# Interface mutations in a minibinder against a HEPN domain-containing protein

Target, HEPN domain-containing protein: MLDEHISEVNAESELRRADHLFFVTLKYTRTCDVIKSIIRRLINAYDLAIIDALYCLKKKKKIKEIPLTPISRIESLRNSYKKIEMIDFINFYFLLRFIDKAEYTKREEFKRHVTLTVMQDDEAIEIDIDKIKEYFEKTKEFVDYVREKFK

Starting minibinder: MSKKEKEKKEKDREAVNELYDVIQALKKNPKDKKKLKKAKKKKKKLSGFYLAIYKAMKAFFKEVLKEQ

Folding the sequences together gives this model.
Amino acid sequence: MLDEHISEVNAESELRRADHLFFVTLKYTRTCDVIKSIIRRLINAYDLAIIDALYCLKKKKKIKEIPLTPISRIESLRNSYKKIEMIDFINFYFLLRFIDKAEYTKREEFKRHVTLTVMQDDEAIEIDIDKIKEYFEKTKEFVDYVREKFK
Amino acid sequence: MSKKEKEKKEKDREAVNELYDVIQALKKNPKDKKKLKKAKKKKKKLSGFYLAIYKAMKAFFKEVLKEQ
Repeated sequence: MLDEHISEVNAESELRRADHLFFVTLKYTRTCDVIKSIIRRLINAYDLAIIDALYCLKKKKKIKEIPLTPISRIESLRNSYKKIEMIDFINFYFLLRFIDKAEYTKREEFKRHVTLTVMQDDEAIEIDIDKIKEYFEKTKEFVDYVREKFK
Repeated sequence: MSKKEKEKKEKDREAVNELYDVIQALKKNPKDKKKLKKAKKKKKKLSGFYLAIYKAMKAFFKEVLKEQ
């Protein structure tokens, strides 16, 4: 089997899984567990795209090695690629990771207004269907950016 | 987006970027209490989206932002 046909665990395949969760699963199973699953797929896509960007930078000898941890990879990417867009993309990645780790409450499960709510210092991050679609599109934007700008 | 909203967003982005730089400096010198205090002060100026980013950054770099 050619390397390009070995397991399709890559940024695009994680986005396809997130897309299926959003357009199929969430439509029929309107729960915060599905919203959470979408967020985890988006984080996976981000992590893989970051590795893709770093691999490109390593081939161009801008870095010597691809770090082993997500934190170290973010640091390496920010240090070796200074575009303002990358800062914004990495900031959104931090947001996704925060939401994934945070305690949350559930509202309106099994209804079209299903909402996952994370509290932060008396403010709430409310993740409904529109918000999770926005997060999906922002993640795809990053994956596409890496694909275009990193070979 | 209004001019005021664009300016606020840019200031919040700059504050978050400065926080990242402070965290990197604290990794090199963890006992720099002035930088630690500065990092905590920046949180108080943030709201909404950028406050969430600050909290996420803190969680990623929590060992650096611990007080002694």

All structures and binding outcomes described here are computed predictions rather than measurements.

## Contacts around target Phe94, Asn91 and Leu95

The first design mutates binder phenylalanine 60 to tyrosine. In the starting sequence, the initial reference, this helix 3 residue packs against target Ile71, Phe94 and Arg97. Checked in silico, the mutation makes little difference to binding and is not kept. Tyr60 retains the Ile71 and Phe94 contacts, loses Arg97 and hydrogen-bonds to target Glu75. Binder Glu63 gains a salt bridge to target Lys101, but binder Asn17 loses its hydrogen bond to target Arg78 and binder Phe61 leaves Glu75, so gains and losses may cancel.

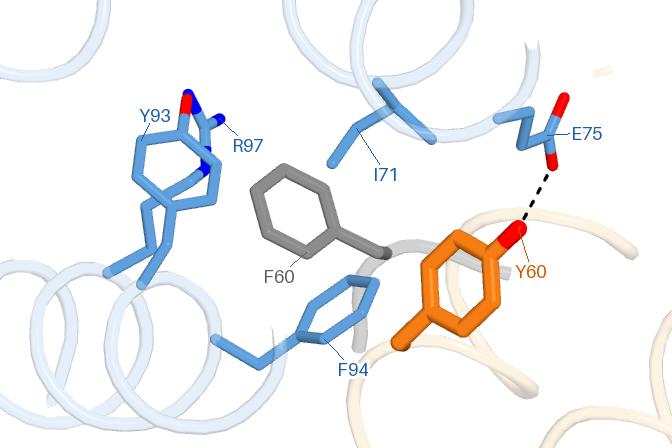
Phenylalanine 60 to tyrosine near target Ile71, Glu75, Phe94 and Arg97, with the old side chain gray, the new one orange and target residues blue. Only one of the repeated predictions is pictured each time, with dashes for its possible hydrogen bonds; only those that persist from model to model count as bonds in the text.

The next design changes valine 16 to isoleucine in binder helix 1, where the valine only grazes target Asn91. Predicted affinity registers as flat, and the reference stands. Isoleucine reaches Asn91 no better, so its extra carbon apparently adds little.

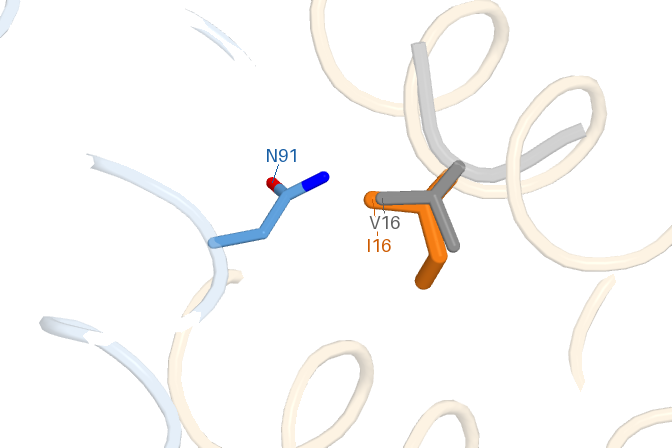
Valine 16 to isoleucine beside target Asn91.

Binder Ala52, early in helix 3, makes only glancing contact with target Leu95, Phe98, Gln120 and Ile125. This design mutates alanine 52 to proline. By the model's reckoning, it is a far stronger binder, and it becomes the reference. Pro52 packs against Leu95 and Ile125 and makes a backbone hydrogen bond to Gln120. Binder Val16 and Asn17 also engage target Asn91, although a few other contacts lapse. Proline is often tolerated near the start of a helix, and its compact ring probably fills hydrophobic space that alanine leaves open.

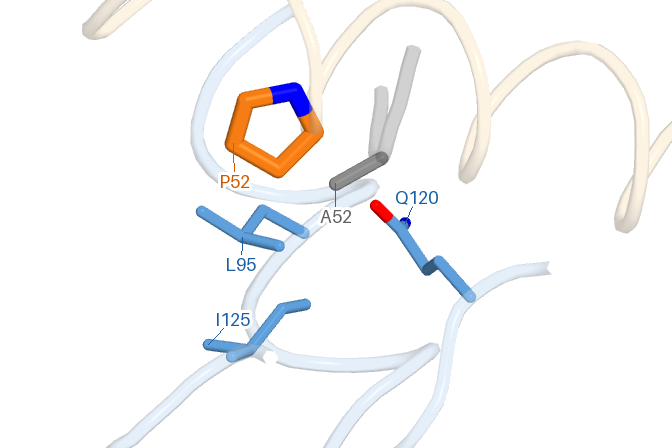
Alanine 52 to proline with target Leu95, Gln120 and Ile125.

The mutation of phenylalanine 60 to tyrosine is now made alongside Pro52, with the phenylalanine still against target Ile71, Phe94 and Arg97. Placed in this reference, it shifts predicted binding favorably and is carried forward. Tyr60 again trades Arg97 for a hydrogen bond to Glu75. This time binder Asn17 regains target Arg78 and binder Tyr20 meets Phe94, though some contacts are lost, including the Pro52 backbone bond. The value of the hydroxyl seems to depend on how the rest of the binder is seated.

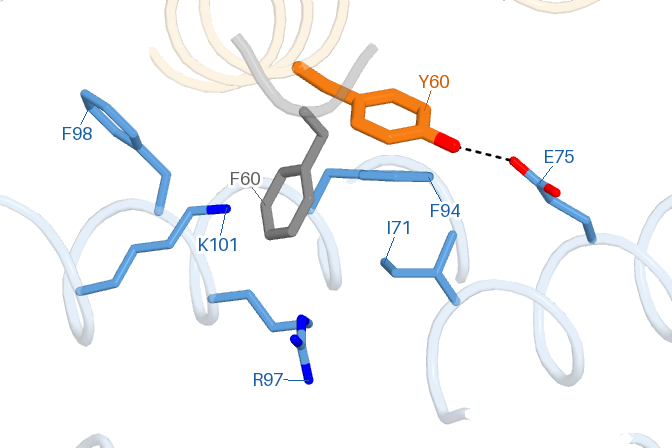
Phenylalanine 60 to tyrosine among target Ile71, Glu75, Phe94, Arg97 and Phe98.

Two helix 3 mutations follow together, proline 52 to leucine and lysine 58 to leucine. Pro52 rests on target Leu95 and Ile125, while Lys58 brushes target Gln120 and Asp121. Next to the reference, this design is predicted to bind far worse and is dropped. Leu52 keeps both hydrophobic partners, but Leu58 has no steady contact. Binder Val16, Asn17 and Tyr50 lose contacts with target Asn91, Arg78 and Asp88, respectively. The binder may sit differently, but neither mutation can be singled out.

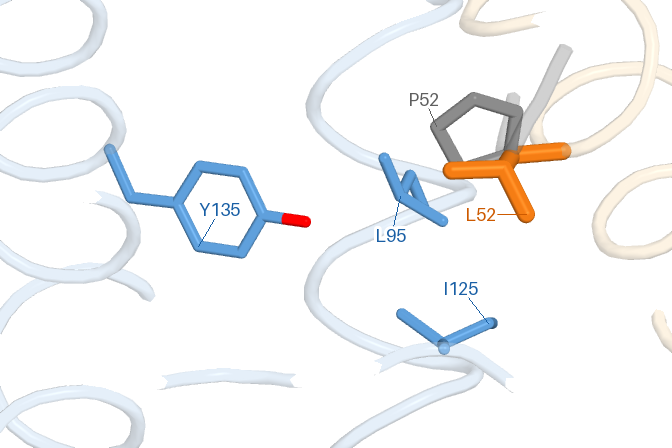
Proline 52 to leucine near target Leu95, Ile125 and Tyr135.

## The target's charged residues and the interface margins

Another design combines lysine 27 to leucine with tyrosine 50 to lysine. Lys27, in binder helix 1, forms a salt bridge with target Glu75, and Tyr50, in helix 3, packs against and hydrogen-bonds to target Asp88. The computed verdict is a probably much poorer binder, and it is not retained. The complex cannot be placed reliably, so new contacts are unknown. Leucine cannot sustain the salt bridge and lysine lacks the tyrosine ring; either loss could matter.

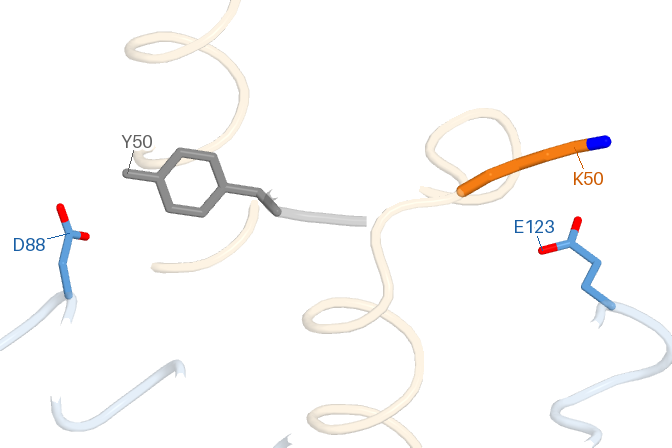
Tyrosine 50 to lysine, overlaid on the reference pose, with target Asp88 and Glu123.

The next pairing is lysine 27 to phenylalanine and isoleucine 53 to leucine. Lys27 pairs with target Glu75, and Ile53, in binder helix 3, lies against target Asn91, Phe92 and Leu95. In silico this looks like a large downgrade, again with no trustworthy binding arrangement, and the reference stays. Both designs that remove the charge at position 27 fare badly, which suggests that the salt bridge matters. Each carries a second mutation, however, and here the altered branching at position 53 could also be responsible.

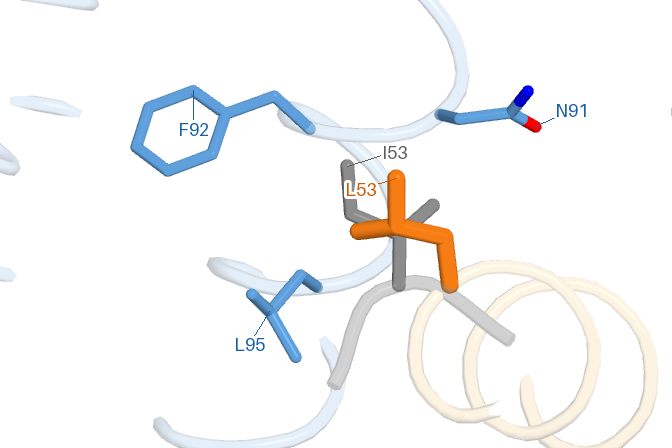
Isoleucine 53 to leucine with target Asn91, Phe92 and Leu95.

Binder Lys40, in helix 2, has no steady contact with the target. Mutating lysine 40 to arginine gives a flat affinity prediction, and the change is not adopted. Arginine likewise stays clear of the target, as might be expected of a charge-preserving swap away from the interface.

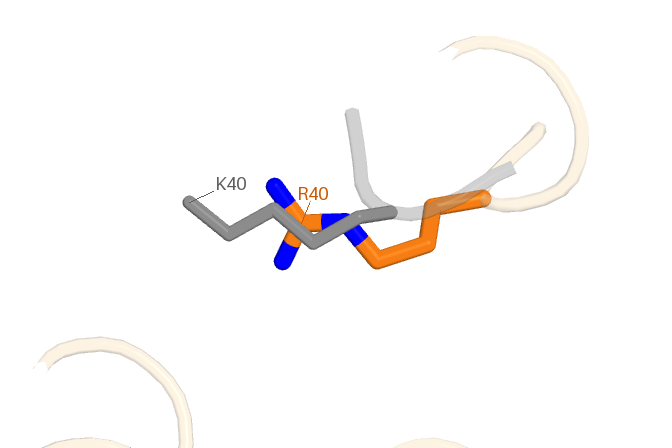
Lysine 40 to arginine, with no target residue close enough to be drawn.

In binder helix 1, Arg13 packs against target Ile84 and Asp88 and forms a salt bridge with the latter. The design mutating arginine 13 to valine is, by the model's reckoning, a weaker binder than the reference and is set aside. Valine touches both residues but cannot pair with the aspartate. Binder Asn17 and Gln24 also lose hydrogen bonds to target Asn91 and Glu75. The positive charge probably helps hold this helix in place.

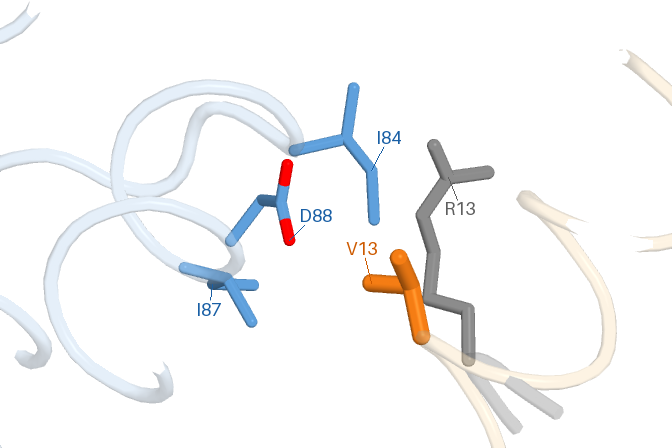
Arginine 13 to valine near target Ile84, Ile87 and Asp88.

The following design shortens glutamate 63 to aspartate, late in binder helix 3, where the glutamate pairs with target Lys101. The mutation leaves predicted binding about where it was, so Glu63 remains. Aspartate forms the same salt bridge, perhaps because the flexible lysine accommodates either length.

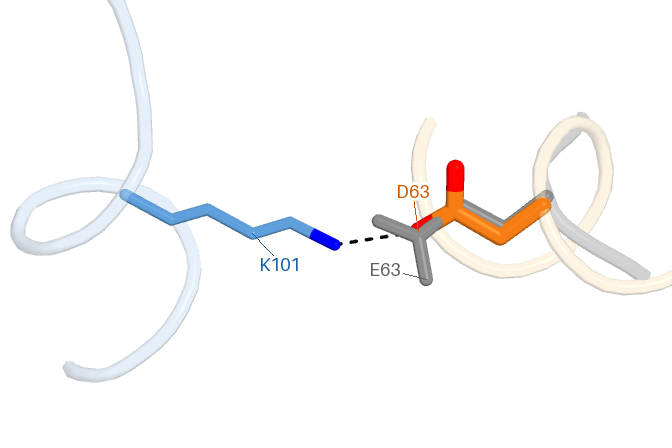
Glutamate 63 to aspartate opposite target Lys101.

## Helix 3 near target Phe92 and the strand region

One design joins lysine 40 to arginine with phenylalanine 49 to leucine. Lys40 lies away from the target, whereas Phe49, at the start of binder helix 3, contacts target Phe92 and Lys138. Next to the reference, the design is predicted to bind better, and both mutations are carried forward. Leu49 keeps Phe92 and exchanges Lys138 for target Glu134 and Tyr135, while Arg40 still makes no steady contact. Because Arg40 alone is neutral in the same background, the gain probably comes from leucine, whose smaller side chain may fit more closely between the target helices.

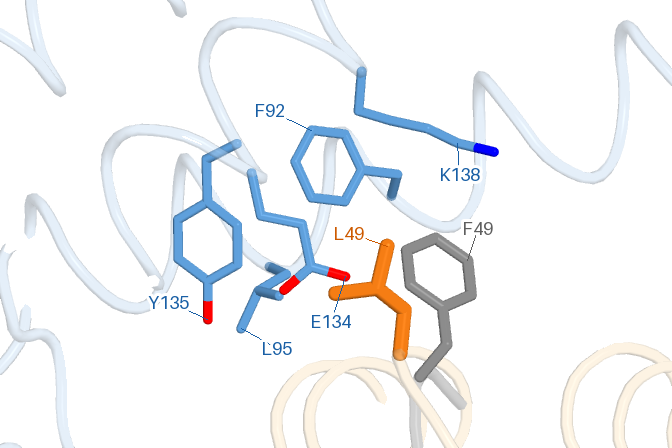
Phenylalanine 49 to leucine among target Phe92, Glu134, Tyr135 and Lys138.

Binder Lys62, in helix 3, forms a salt bridge with Asp121 in a target loop. The design mutating lysine 62 to glutamate is probably a worse binder according to the computation, and is not kept. Glu62 finds no steady partner, and binder Lys55 loses its hydrogen bond to the backbone of target Ala124. The charge reversal likely replaces attraction to Asp121 with repulsion.

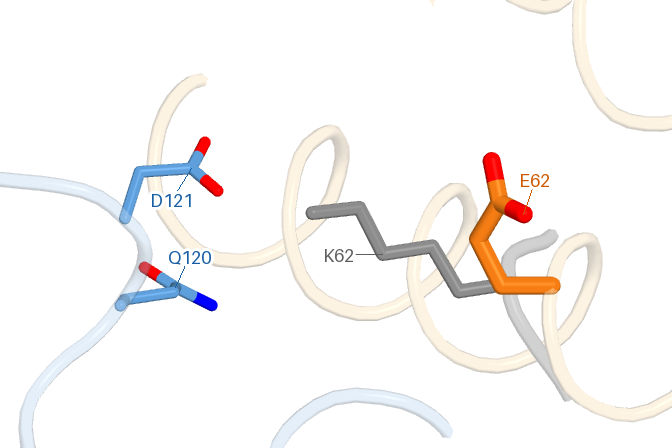
Lysine 62 to glutamate near target Gln120 and Asp121.

The next design carries aspartate 32 to glutamate and lysine 55 to leucine. Asp32 sits in a binder loop without steady target contact. Lys55, in helix 3, lies along target Gln120, Glu123 and Ile125, forming a salt bridge with Glu123 and a hydrogen bond to the Ala124 backbone. Checked in silico, the pair looks like a downgrade and is discarded. Leu55 preserves the packing but loses both polar bonds, and a new salt bridge from binder Lys58 to target Asp121 evidently does not compensate. Glu32 remains out of contact, making position 55 the likelier cause, though the two are not separated.

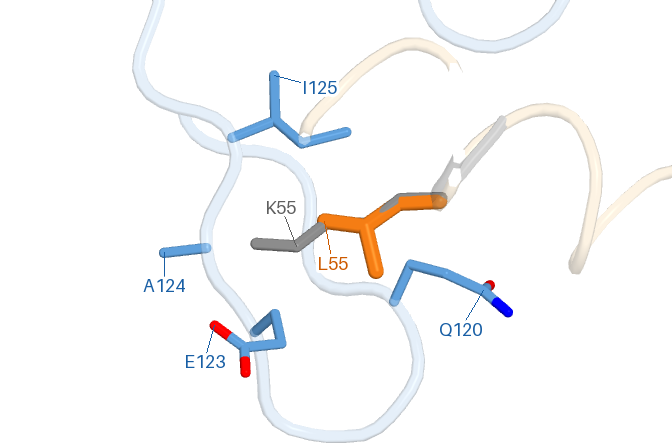
Lysine 55 to leucine with target Gln120, Glu123, Ala124 and Ile125.

The mutation of lysine 58 to leucine is then examined alone; in the current reference this binder lysine only skims target Gln120. Predicted affinity goes down, and the lysine stays. Leu58 makes no steady contact, and binder Lys55 loses its packing against target Ile125. The direct contacts explain little, but a positive charge near the target's acidic Asp121 and Glu123 may help even without a fixed salt bridge.

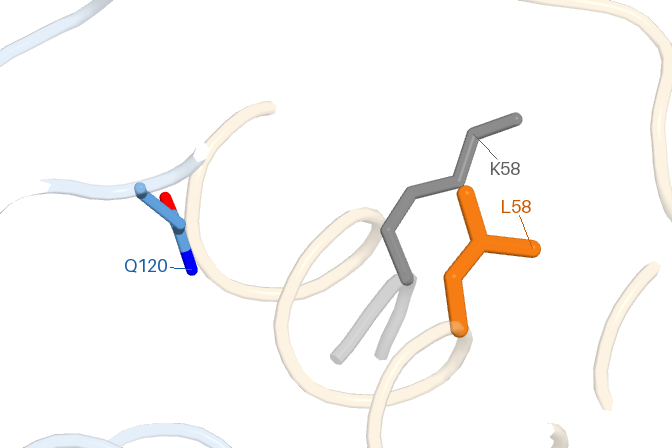
Lysine 58 to leucine beside target Gln120.

Another design mutates lysine 55 to tyrosine, replacing the binder residue that packs along the target's strands and bonds to its Glu123 and Ala124. By the model's reckoning, it is a far weaker binder and is rejected. Tyrosine still touches target Gln120, Glu123 and Ile125, but both polar bonds disappear, as does the salt bridge between binder Lys62 and target Asp121. Since leucine also keeps the packing and loses those two bonds, this position appears to need the lysine's charged tip.

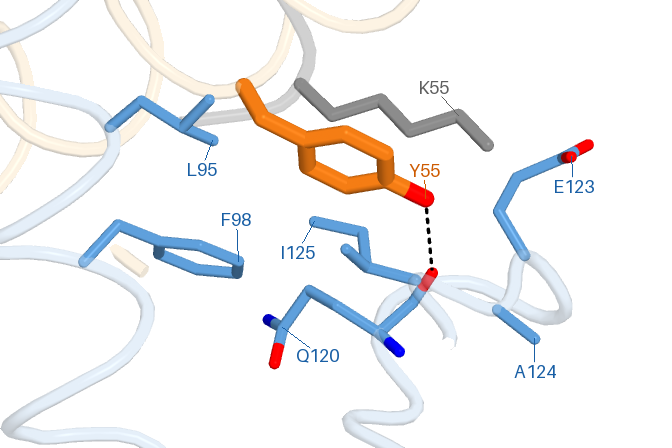
Lysine 55 to tyrosine near target Phe98, Gln120, Glu123, Ala124 and Ile125.

Lysine 43 to arginine is next combined with lysine 58 to leucine. Lys43, in a binder loop, has no steady target contact in this reference, and Lys58 lightly touches target Gln120. Placed in the reference, the pair shifts predicted binding very unfavorably and is not adopted. Neither new residue holds a contact, and binder Lys55 loses its packing on target Glu123 and Ile125 and its bond to Ala124. The decline exceeds that for Leu58 alone, so Arg43 may add to it, although no direct contact shows how.

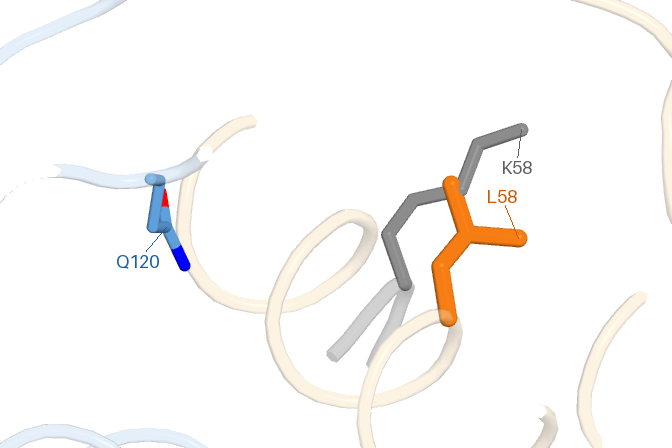
Lysine 58 to leucine, from the double mutant, beside target Gln120.

## Packing against target Phe94

Binder Met57, in the middle of helix 3, rests against target Phe94. Next to the reference, the design mutating methionine 57 to arginine is predicted to bind far worse, and methionine is retained. Arginine still touches Phe94, but binder Tyr20 leaves that ring and hydrogen-bonds to target Glu75. The links from binder Asn17 to target Arg78 and from binder Lys27 to Glu75 both break. A long, charged side chain in this hydrophobic spot probably disturbs the seating of helix 1.

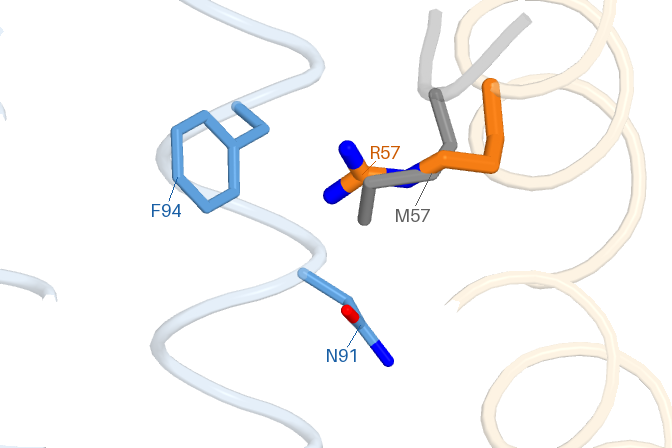
Methionine 57 to arginine with target Asn91 and Phe94.

## The interface as a whole

The best design carries lysine 40 to arginine, phenylalanine 49 to leucine, alanine 52 to proline and phenylalanine 60 to tyrosine. Its interface is modelled with confidence, and it is predicted to bind far better than the starting design.

Final minibinder: MSKKEKEKKEKDREAVNELYDVIQALKKNPKDKKKLKKARKKKKKLSGLYLPIYKAMKAYFKEVLKEQ

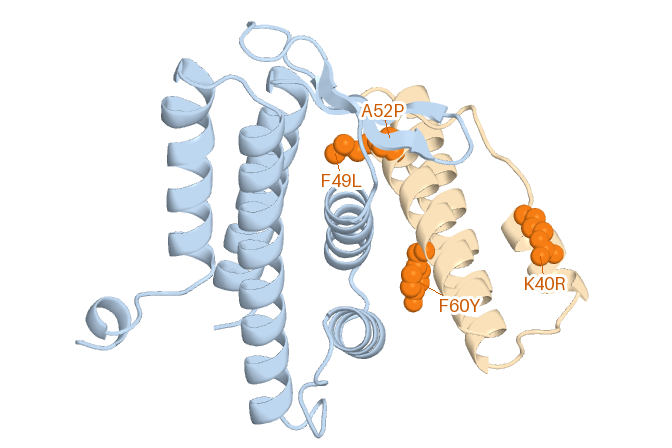
The whole final complex, with the target pale blue, the binder pale orange and side chains that differ from the start as orange spheres.

The predictions favor a closely fitted, largely nonpolar face on binder helix 3. Proline at 52, against target Leu95 and Ile125, gives the largest gain. Leucine suits position 49 beside target Phe92 and Tyr135, and methionine suits 57 on target Phe94. Ile53 and Ala56 complete this face, although neither is tested alone. With Pro52 present, tyrosine is preferred at 60, where it combines ring packing with a hydrogen bond to target Glu75.

Around that core, the predictions favor positive binder residues facing the target's acids: Arg13 for Asp88, Lys55 for Glu123 and the Ala124 backbone, and Lys62 for Asp121, with Lys58 nearby. Lys27, opposite Glu75, also seems worth keeping, though the evidence comes only from double mutants. Binder position 63 accepts either acidic residue opposite target Lys101, and conservative changes at 16 and 40 matter little. The predictions argue against arginine at 57, a charge reversal at 62, and uncharged replacements at 13, 55 or 58, even where the packing survives.